Designing a minibinder against a Fictibacillus sugar phosphate isomerase/epimerase

A binder at this site on the Fictibacillus sugar phosphate isomerase/epimerase must fit a surface made largely of loops, where lysines, arginines and histidines mix with aromatic and aliphatic side chains. The problem is to cover the nonpolar groups while giving their polar neighbours partners to replace water. Every structure and binding effect described here comes from computation, not measurement.

Target sequence: MRNDPSMLNLSYHVSQWKHDYLTAFKRLCEHGVQSVEMGSALLQNPSVIKSDLEAHNLTLSSVFEFGHFQSIHRKREILMHHRLLAHKLELLRVPMVALAPGLRYKHTTLSEMYRFVGEITNIYASYNITTAIHPHFKQCIFYEEDIKSLLENVHSPLFLLPDTFHLNLANIDCHSFFRQFSTFIKGVHIREPLHGLFSSLHTHLPKNCLLIIEEKEKASPSIATIDNNIEEVKKFIGFEA

Starting binder, 78 residues: MKLSKEVQKLIEENIFEAVSIGQQAGLQKPGETEDNFKEKLLKLFEKMNDEEVKDFLKKVFNPSEIEEEELDKYYDEL

In silico complex, binder last:
Amino acid sequence: MRNDPSMLNLSYHVSQWKHDYLTAFKRLCEHGVQSVEMGSALLQNPSVIKSDLEAHNLTLSSVFEFGHFQSIHRKREILMHHRLLAHKLELLRVPMVALAPGLRYKHTTLSEMYRFVGEITNIYASYNITTAIHPHFKQCIFYEEDIKSLLENVHSPLFLLPDTFHLNLANIDCHSFFRQFSTFIKGVHIREPLHGLFSSLHTHLPKNCLLIIEEKEKASPSIATIDNNIEEVKKFIGFEA
Amino acid sequence: MKLSKEVQKLIEENIFEAVSIGQQAGLQKPGETEDNFKEKLLKLFEKMNDEEVKDFLKKVFNPSEIEEEELDKYYDEL
Repeated sequence: MRNDPSMLNLSYHVSQWKHDYLTAFKRLCEHGVQSVEMGSALLQNPSVIKSDLEAHNLTLSSVFEFGHFQSIHRKREILMHHRLLAHKLELLRVPMVALAPGLRYKHTTLSEMYRFVGEITNIYASYNITTAIHPHFKQCIFYEEDIKSLLENVHSPLFLLPDTFHLNLANIDCHSFFRQFSTFIKGVHIREPLHGLFSSLHTHLPKNCLLIIEEKEKASPSIATIDNNIEEVKKFIGFEA
Repeated sequence: MKLSKEVQKLIEENIFEAVSIGQQAGLQKPGETEDNFKEKLLKLFEKMNDEEVKDFLKKVFNPSEIEEEELDKYYDEL
């Protein structure tokens, strides 16, 4: 009996393909990839996206969205937006939303921000959607202490979707981070360098954690980039088409 | 009001980063495409003089040095 169970949660972030995501879907399907992450801005017509995913044997496993946690004065507008997005994600059967926190300004009232994050998380939870916070350079959740404080002070079920590039920018060792926060991590954005990363992913993270390839370049999307990224990952996880 | 060559070059060199930070600041409307947001930023710069563009870019690149209101004021203009 042969199964490839523990590393089949490979996914690809396709927002760079905003003008031609169908080409990306086709090429990912040819590689045997079964999952994508899309930015919320690509979900203008949910019925079309659903049909396109089905045609390529893809699931939409994660949607990336801006959380704007620092913008307390726009709280009502932002909450309404998340309610509308959550309904859209339910229609598309998306199990997880990855939220970019929002900019780190000179002052932020942390207690109000944490309450706001809890309200956002509860919106998605009411649709059975997991909320995963994506720590990011220049944002209000970026350093390890930001992450610890967030998890300690938000009482709704909250998870993490770290990006290896941004963890490095925060001077966080990815290996110790994966070990320490393993029960909170629902997905990982994978960027260069990949060397050594996969043994840590295998050792510390849940078997069903999403491994999401994100393109590191600003240049226009290319099939060669998809091919190279997939082949590089395949070397390390034993993924077969 | 015509921007100097210096500031035009500054915009060209920094437009992608300015779009990225503007998105993180919440200046892009919910559901708006990145291309449309970029075009709105460029049109905003066309209404500015050299000093206003430099000030905007300084704020965008140093958000930890400013209060949210200093960028948020552009939300309704975009």

Each candidate is made from the best design so far, the baseline, and compared with it. Edited positions always belong to the binder.

The first candidate combines G31L, E32Q and Y75W. In a loop, the G31 backbone hydrogen-bonds to target Q44, while E32 has no lasting partner. Y75, in helix 4, rests against target R74 and hydrogen-bonds to target E77. The combination is expected to reduce affinity. L31 keeps its backbone bond and Q32 grazes target A41, but W75 loses the E77 bond, and binder D72 loses its salt bridge to R74. Polar contacts seem to be surrendered for too little return.

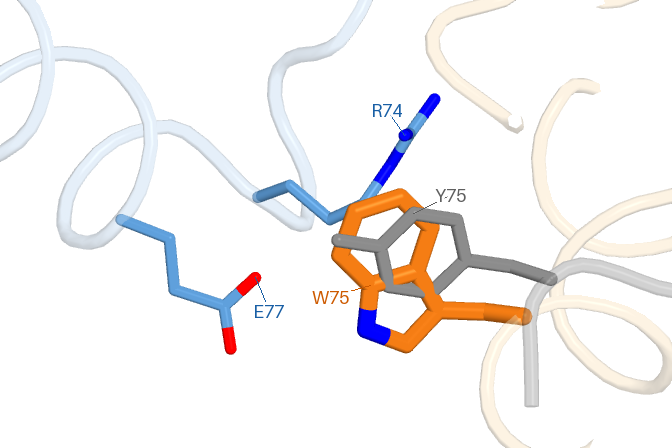
Y75W near target R74 and E77, with the old side chain gray, the new one orange and target residues blue. Each close-up shows one of several predicted models, with close polar atoms joined by dashes; the text follows the consensus of the predictions, so the two can differ.

Next come Q24D, E67D and Y75K. Q24, in helix 1, touches target L103 and Q139 and pairs backbones with L103. Loop residue E67 lies against target K106 and H107, and Y75 against target R74 and E77. These edits are predicted to be damaging. D24 loses the backbone pairing, the shorter D67 reaches only H107, and K75 puts positive charge beside R74. Any of these could contribute.

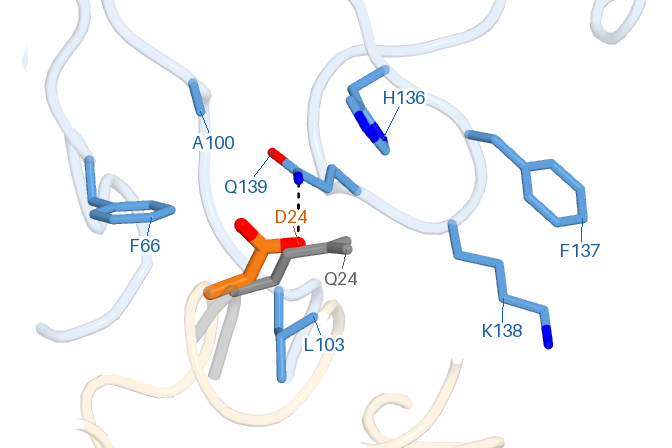
Q24D near target F66, L103 and Q139.

G26E, F61W and D72W alter residues that hydrogen-bond to target R74, K138 and H73, respectively, the first two through their backbones. Affinity is expected to be greatly reduced. No reliable binding arrangement emerges, so contacts cannot explain the result, although the added bulk may be hard to accommodate.

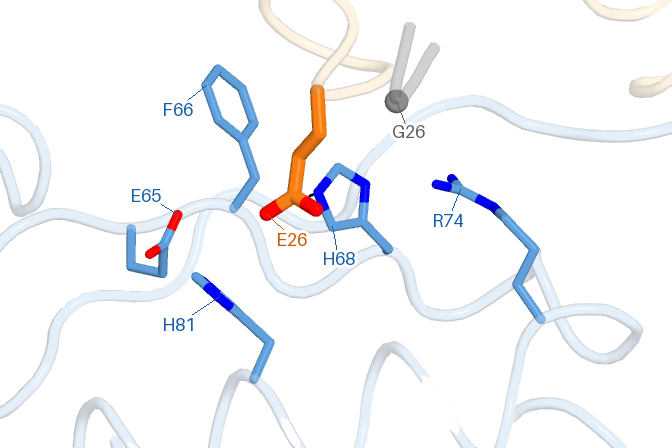
G26E near target F66, H68 and R74.

Another candidate carries A25Y, G31H and D72Q. A25 sits against target L103, G31 bonds to target Q44, and D72 engages target H73 and R74. This set is predicted to be severely damaging. The binder cannot be placed with confidence; one possibility is that tyrosine overfills the alanine's space in helix 1.

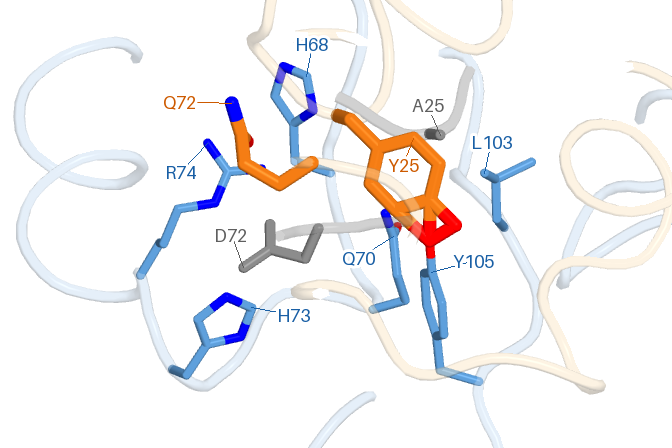
A25Y and D72Q with target H73, R74, L103 and Y105.

Still on the starting design, Q24M, D72E and Y75R change the glutamine beside target L103 and Q139 and the helix 4 pair facing target H73, R74 and E77. Together they are expected to enhance affinity, and all three enter the baseline. M24 keeps the packing and the L103 backbone pairing, and adds a backbone bond to target H68. E72 holds H73 without the salt bridge, while R75 leans on R74 despite their like charges. Methionine plausibly suits its partly nonpolar surroundings, but its contribution is not isolated.

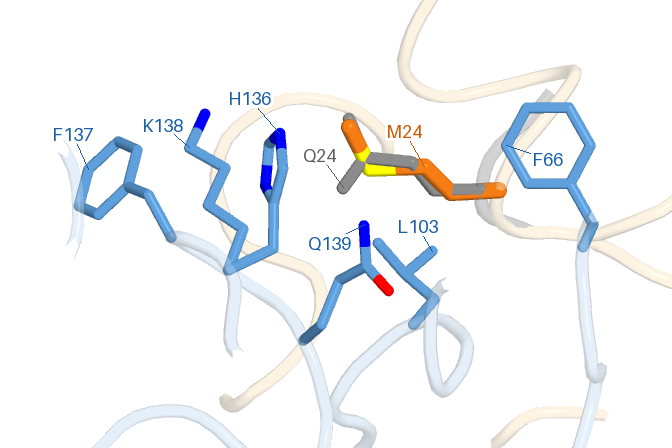
Q24M near target F66, L103, F137 and Q139.

P30Y and E70D replace a loop residue and a helix 4 residue, neither in steady contact with the target. The pair is predicted to be advantageous and is carried forward. Y30 nestles among target E65, F66, H68, I78 and H81 and hydrogen-bonds to the F66 backbone. D70 remains unengaged, so the likelier source of the gain is tyrosine, with its broad ring and polar tip.

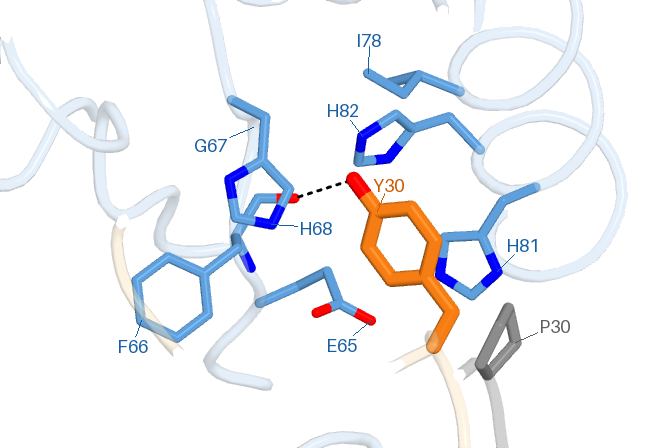
P30Y near target E65, F66, H68, I78 and H81.

With E34P and I66V, the edits fall on a helix 2 glutamate that forms a salt bridge with target K18 and a loop isoleucine touching target L103 and Y105. Reduced affinity is expected. The bridge disappears, and V66 loses L103, though it keeps Y105 and pairs backbones with target K106. Both losses may matter, and proline could also disturb the helix.

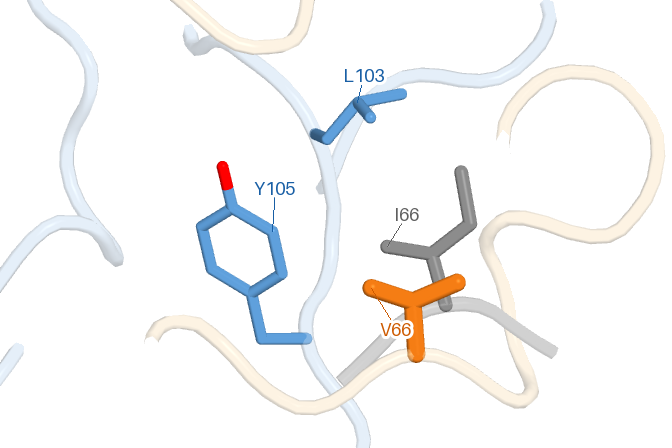
I66V beside target L103 and Y105.

Consider F16Y, I21P and E32R. In helix 1, F16 rests on target K218 and I21 brushes target K138, while loop residue E32 just reaches target A41. The prediction is that these edits are highly damaging. There is no dependable model of the complex, but proline is a reasonable suspect because it lacks the backbone NH that a helix needs.

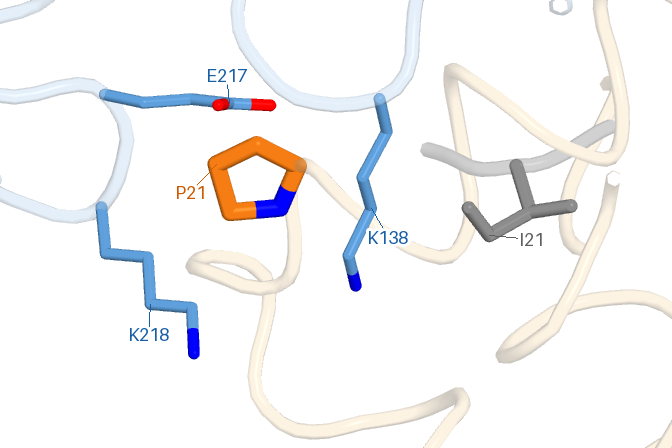
I21P, overlaid on the baseline pose, near target K138, E217 and K218.

E68W and E72N both lie in helix 4. Each glutamate hydrogen-bonds to target H73, and E68 also touches target S71 and Y105. This candidate is expected to reduce affinity. W68 retains H73 and Y105 but not S71, and N72 has no stable contact. Asparagine may be too short, and removing two negative charges probably suits this basic region poorly.

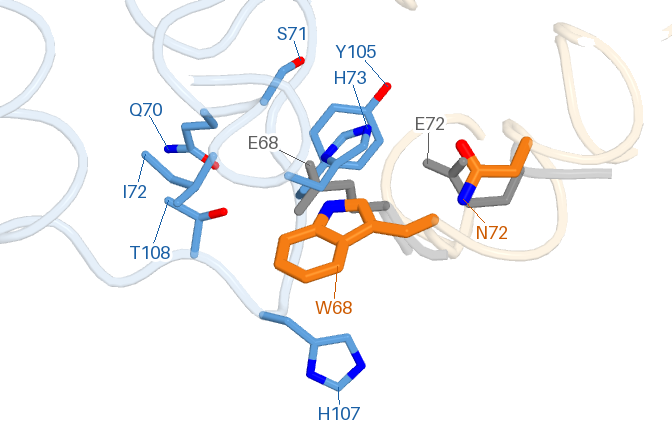
E68W and E72N near target S71, H73 and Y105.

E65R and E68M replace a binder loop glutamate paired with target K106 and, again, the glutamate against target S71, H73 and Y105. The change is predicted to be damaging. R65 lies by the like-charged target R104, while M68 leaves H73 and meets target L103 and R104. Trading a salt bridge for repulsion is a plausible cost, as is losing the H73 bond.

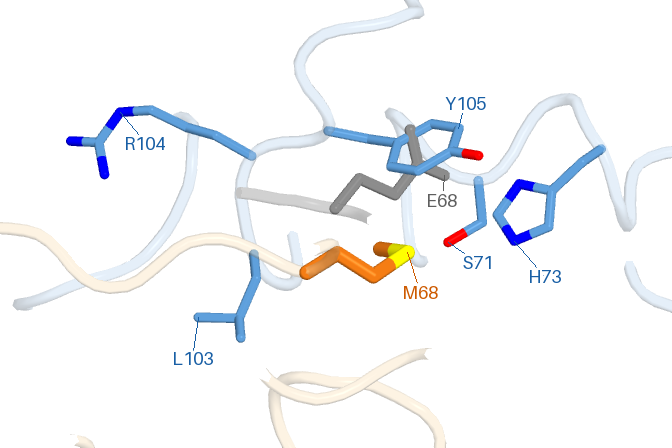
E68M near target S71, H73, L103 and Y105, with the old binder overlaid on the new pose.

G22L in helix 1 and E52Q in helix 3 involve positions with no persistent target partner. They are expected to enhance affinity, and both join the baseline. Neither new residue engages the target, so direct contacts offer no explanation. Elsewhere, binder I21 and P63 regain packing against target L103, while binder E17 loses its salt bridge to target K138. Leucine may steady helix 1, since it favors helices more than glycine does.

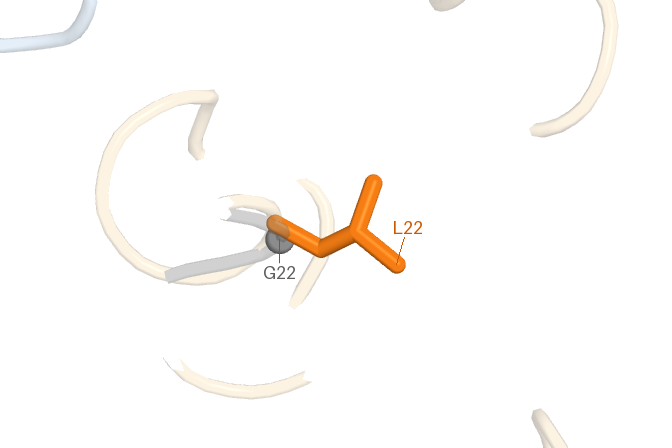
G22L, with no target residue near enough to be drawn.

Now take Q23M and E68S. Q23, in helix 1, lies against target F66, and E68 hydrogen-bonds to target S71 and H73 while touching target Y105. A large reduction in affinity is expected. M23 scarcely reaches F66, S68 keeps the H73 bond and Y105 contact but loses S71, and binder M24 loses its backbone pairing with target L103. The interface appears to loosen in two regions at once.

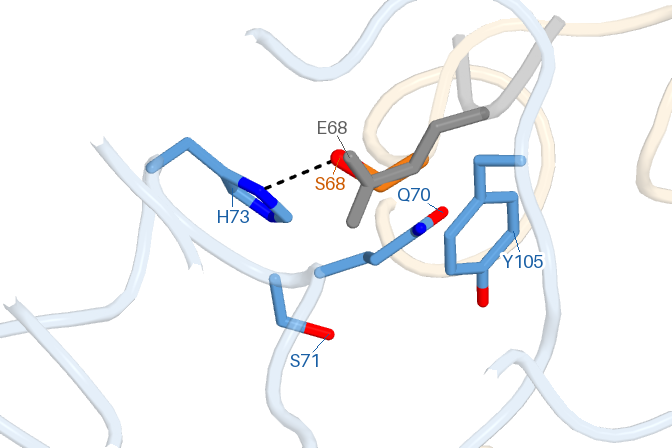
E68S near target Q70, S71, H73 and Y105.

E17S and M24N both edit helix 1. E17 now only skims target K138, whereas M24 engages target H68, L103 and Q139. The pair is predicted to be very damaging, and the binder's placement becomes uncertain. Together with Q24D, this suggests that short polar side chains fit position 24 poorly, although neither edit is tested alone.

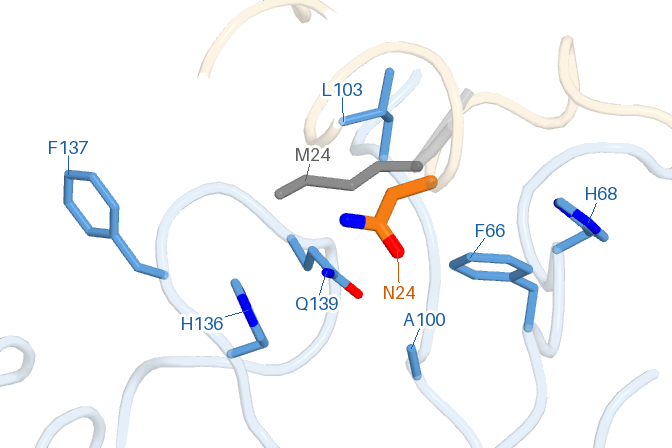
M24N near target F66, H68, L103 and Q139.

In helix 4, E72K and R75M replace the residues contacting target H73 and R74, respectively. These edits are expected to reduce affinity. K72 makes only glancing contact with H73, and M75 has no steady partner. Any relief from separating two arginines seems outweighed by the lost contacts and the charge reversal at 72.

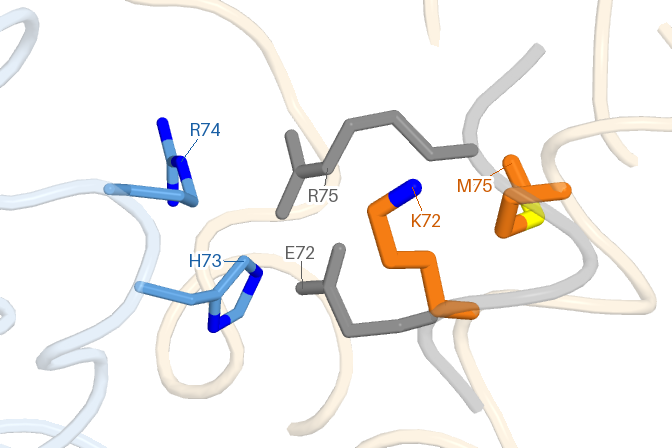
E72K and R75M with target H73 and R74.

E67T, E68K and E72F replace three glutamates: the first meets target K106 and H107, the second target S71, H73 and Y105, and the third H73. This combination is predicted to be strongly damaging. T67 disengages, K68 shifts to H107, and F72 touches H73 without a hydrogen bond. The likely reason is the loss of acidic hydrogen-bond acceptors opposite basic loops.

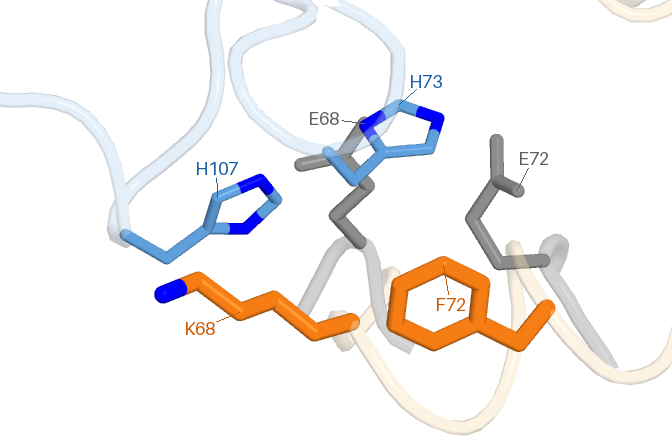
E68K and E72F near target H73 and H107, with the old binder overlaid on the new pose.

A25L, P63L and E65V change two residues resting on target L103 and one lightly touching target K106. Affinity is expected to be sharply reduced. No trustworthy arrangement is available to show why. As with A25Y, a larger residue at 25 may crowd L103, though replacing the loop proline could also matter.

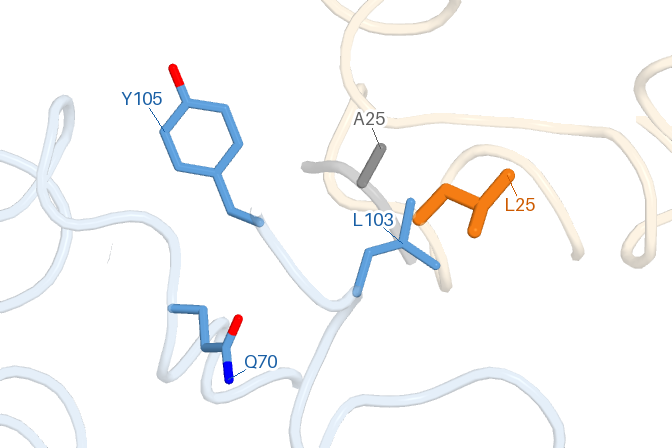
A25L near target Q70, L103 and Y105.

The best design overall carries G22L, Q24M, P30Y, E52Q, E70D, D72E and Y75R. Together these are expected to enhance affinity greatly over the start, and the interface is modelled with confidence.

Final sequence: MKLSKEVQKLIEENIFEAVSILQMAGLQKYGETEDNFKEKLLKLFEKMNDEQVKDFLKKVFNPSEIEEEDLEKYRDEL

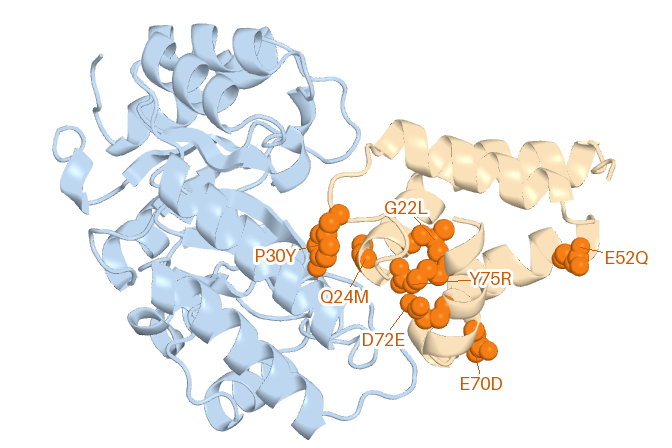
The final complex, with the target pale blue, the binder pale orange and side chains that differ from the start as orange spheres.

The predictions favor a binder that surrounds target L103 with nonpolar side chains: isoleucine at 21, methionine at 24, a small alanine at 25 and proline at 63. Backbone bonds from binder positions 24, 64 and 66 follow the same target loop, while binder I66 and L71 cover target Y105. They also favor tyrosine at 30 against target F66, H68 and H81, glutamine at 23 beside that F66, and perhaps a helix-supporting leucine at 22. Glutamates at 67, 68 and 72 supply the reach and hydrogen bonding suited to target H107, S71 and H73.

The predictions argue against bulk at 25, short polar residues at 24, new prolines in helices, and removing or reversing those glutamate charges. Because every candidate combines edits, each preference at a single position remains an inference.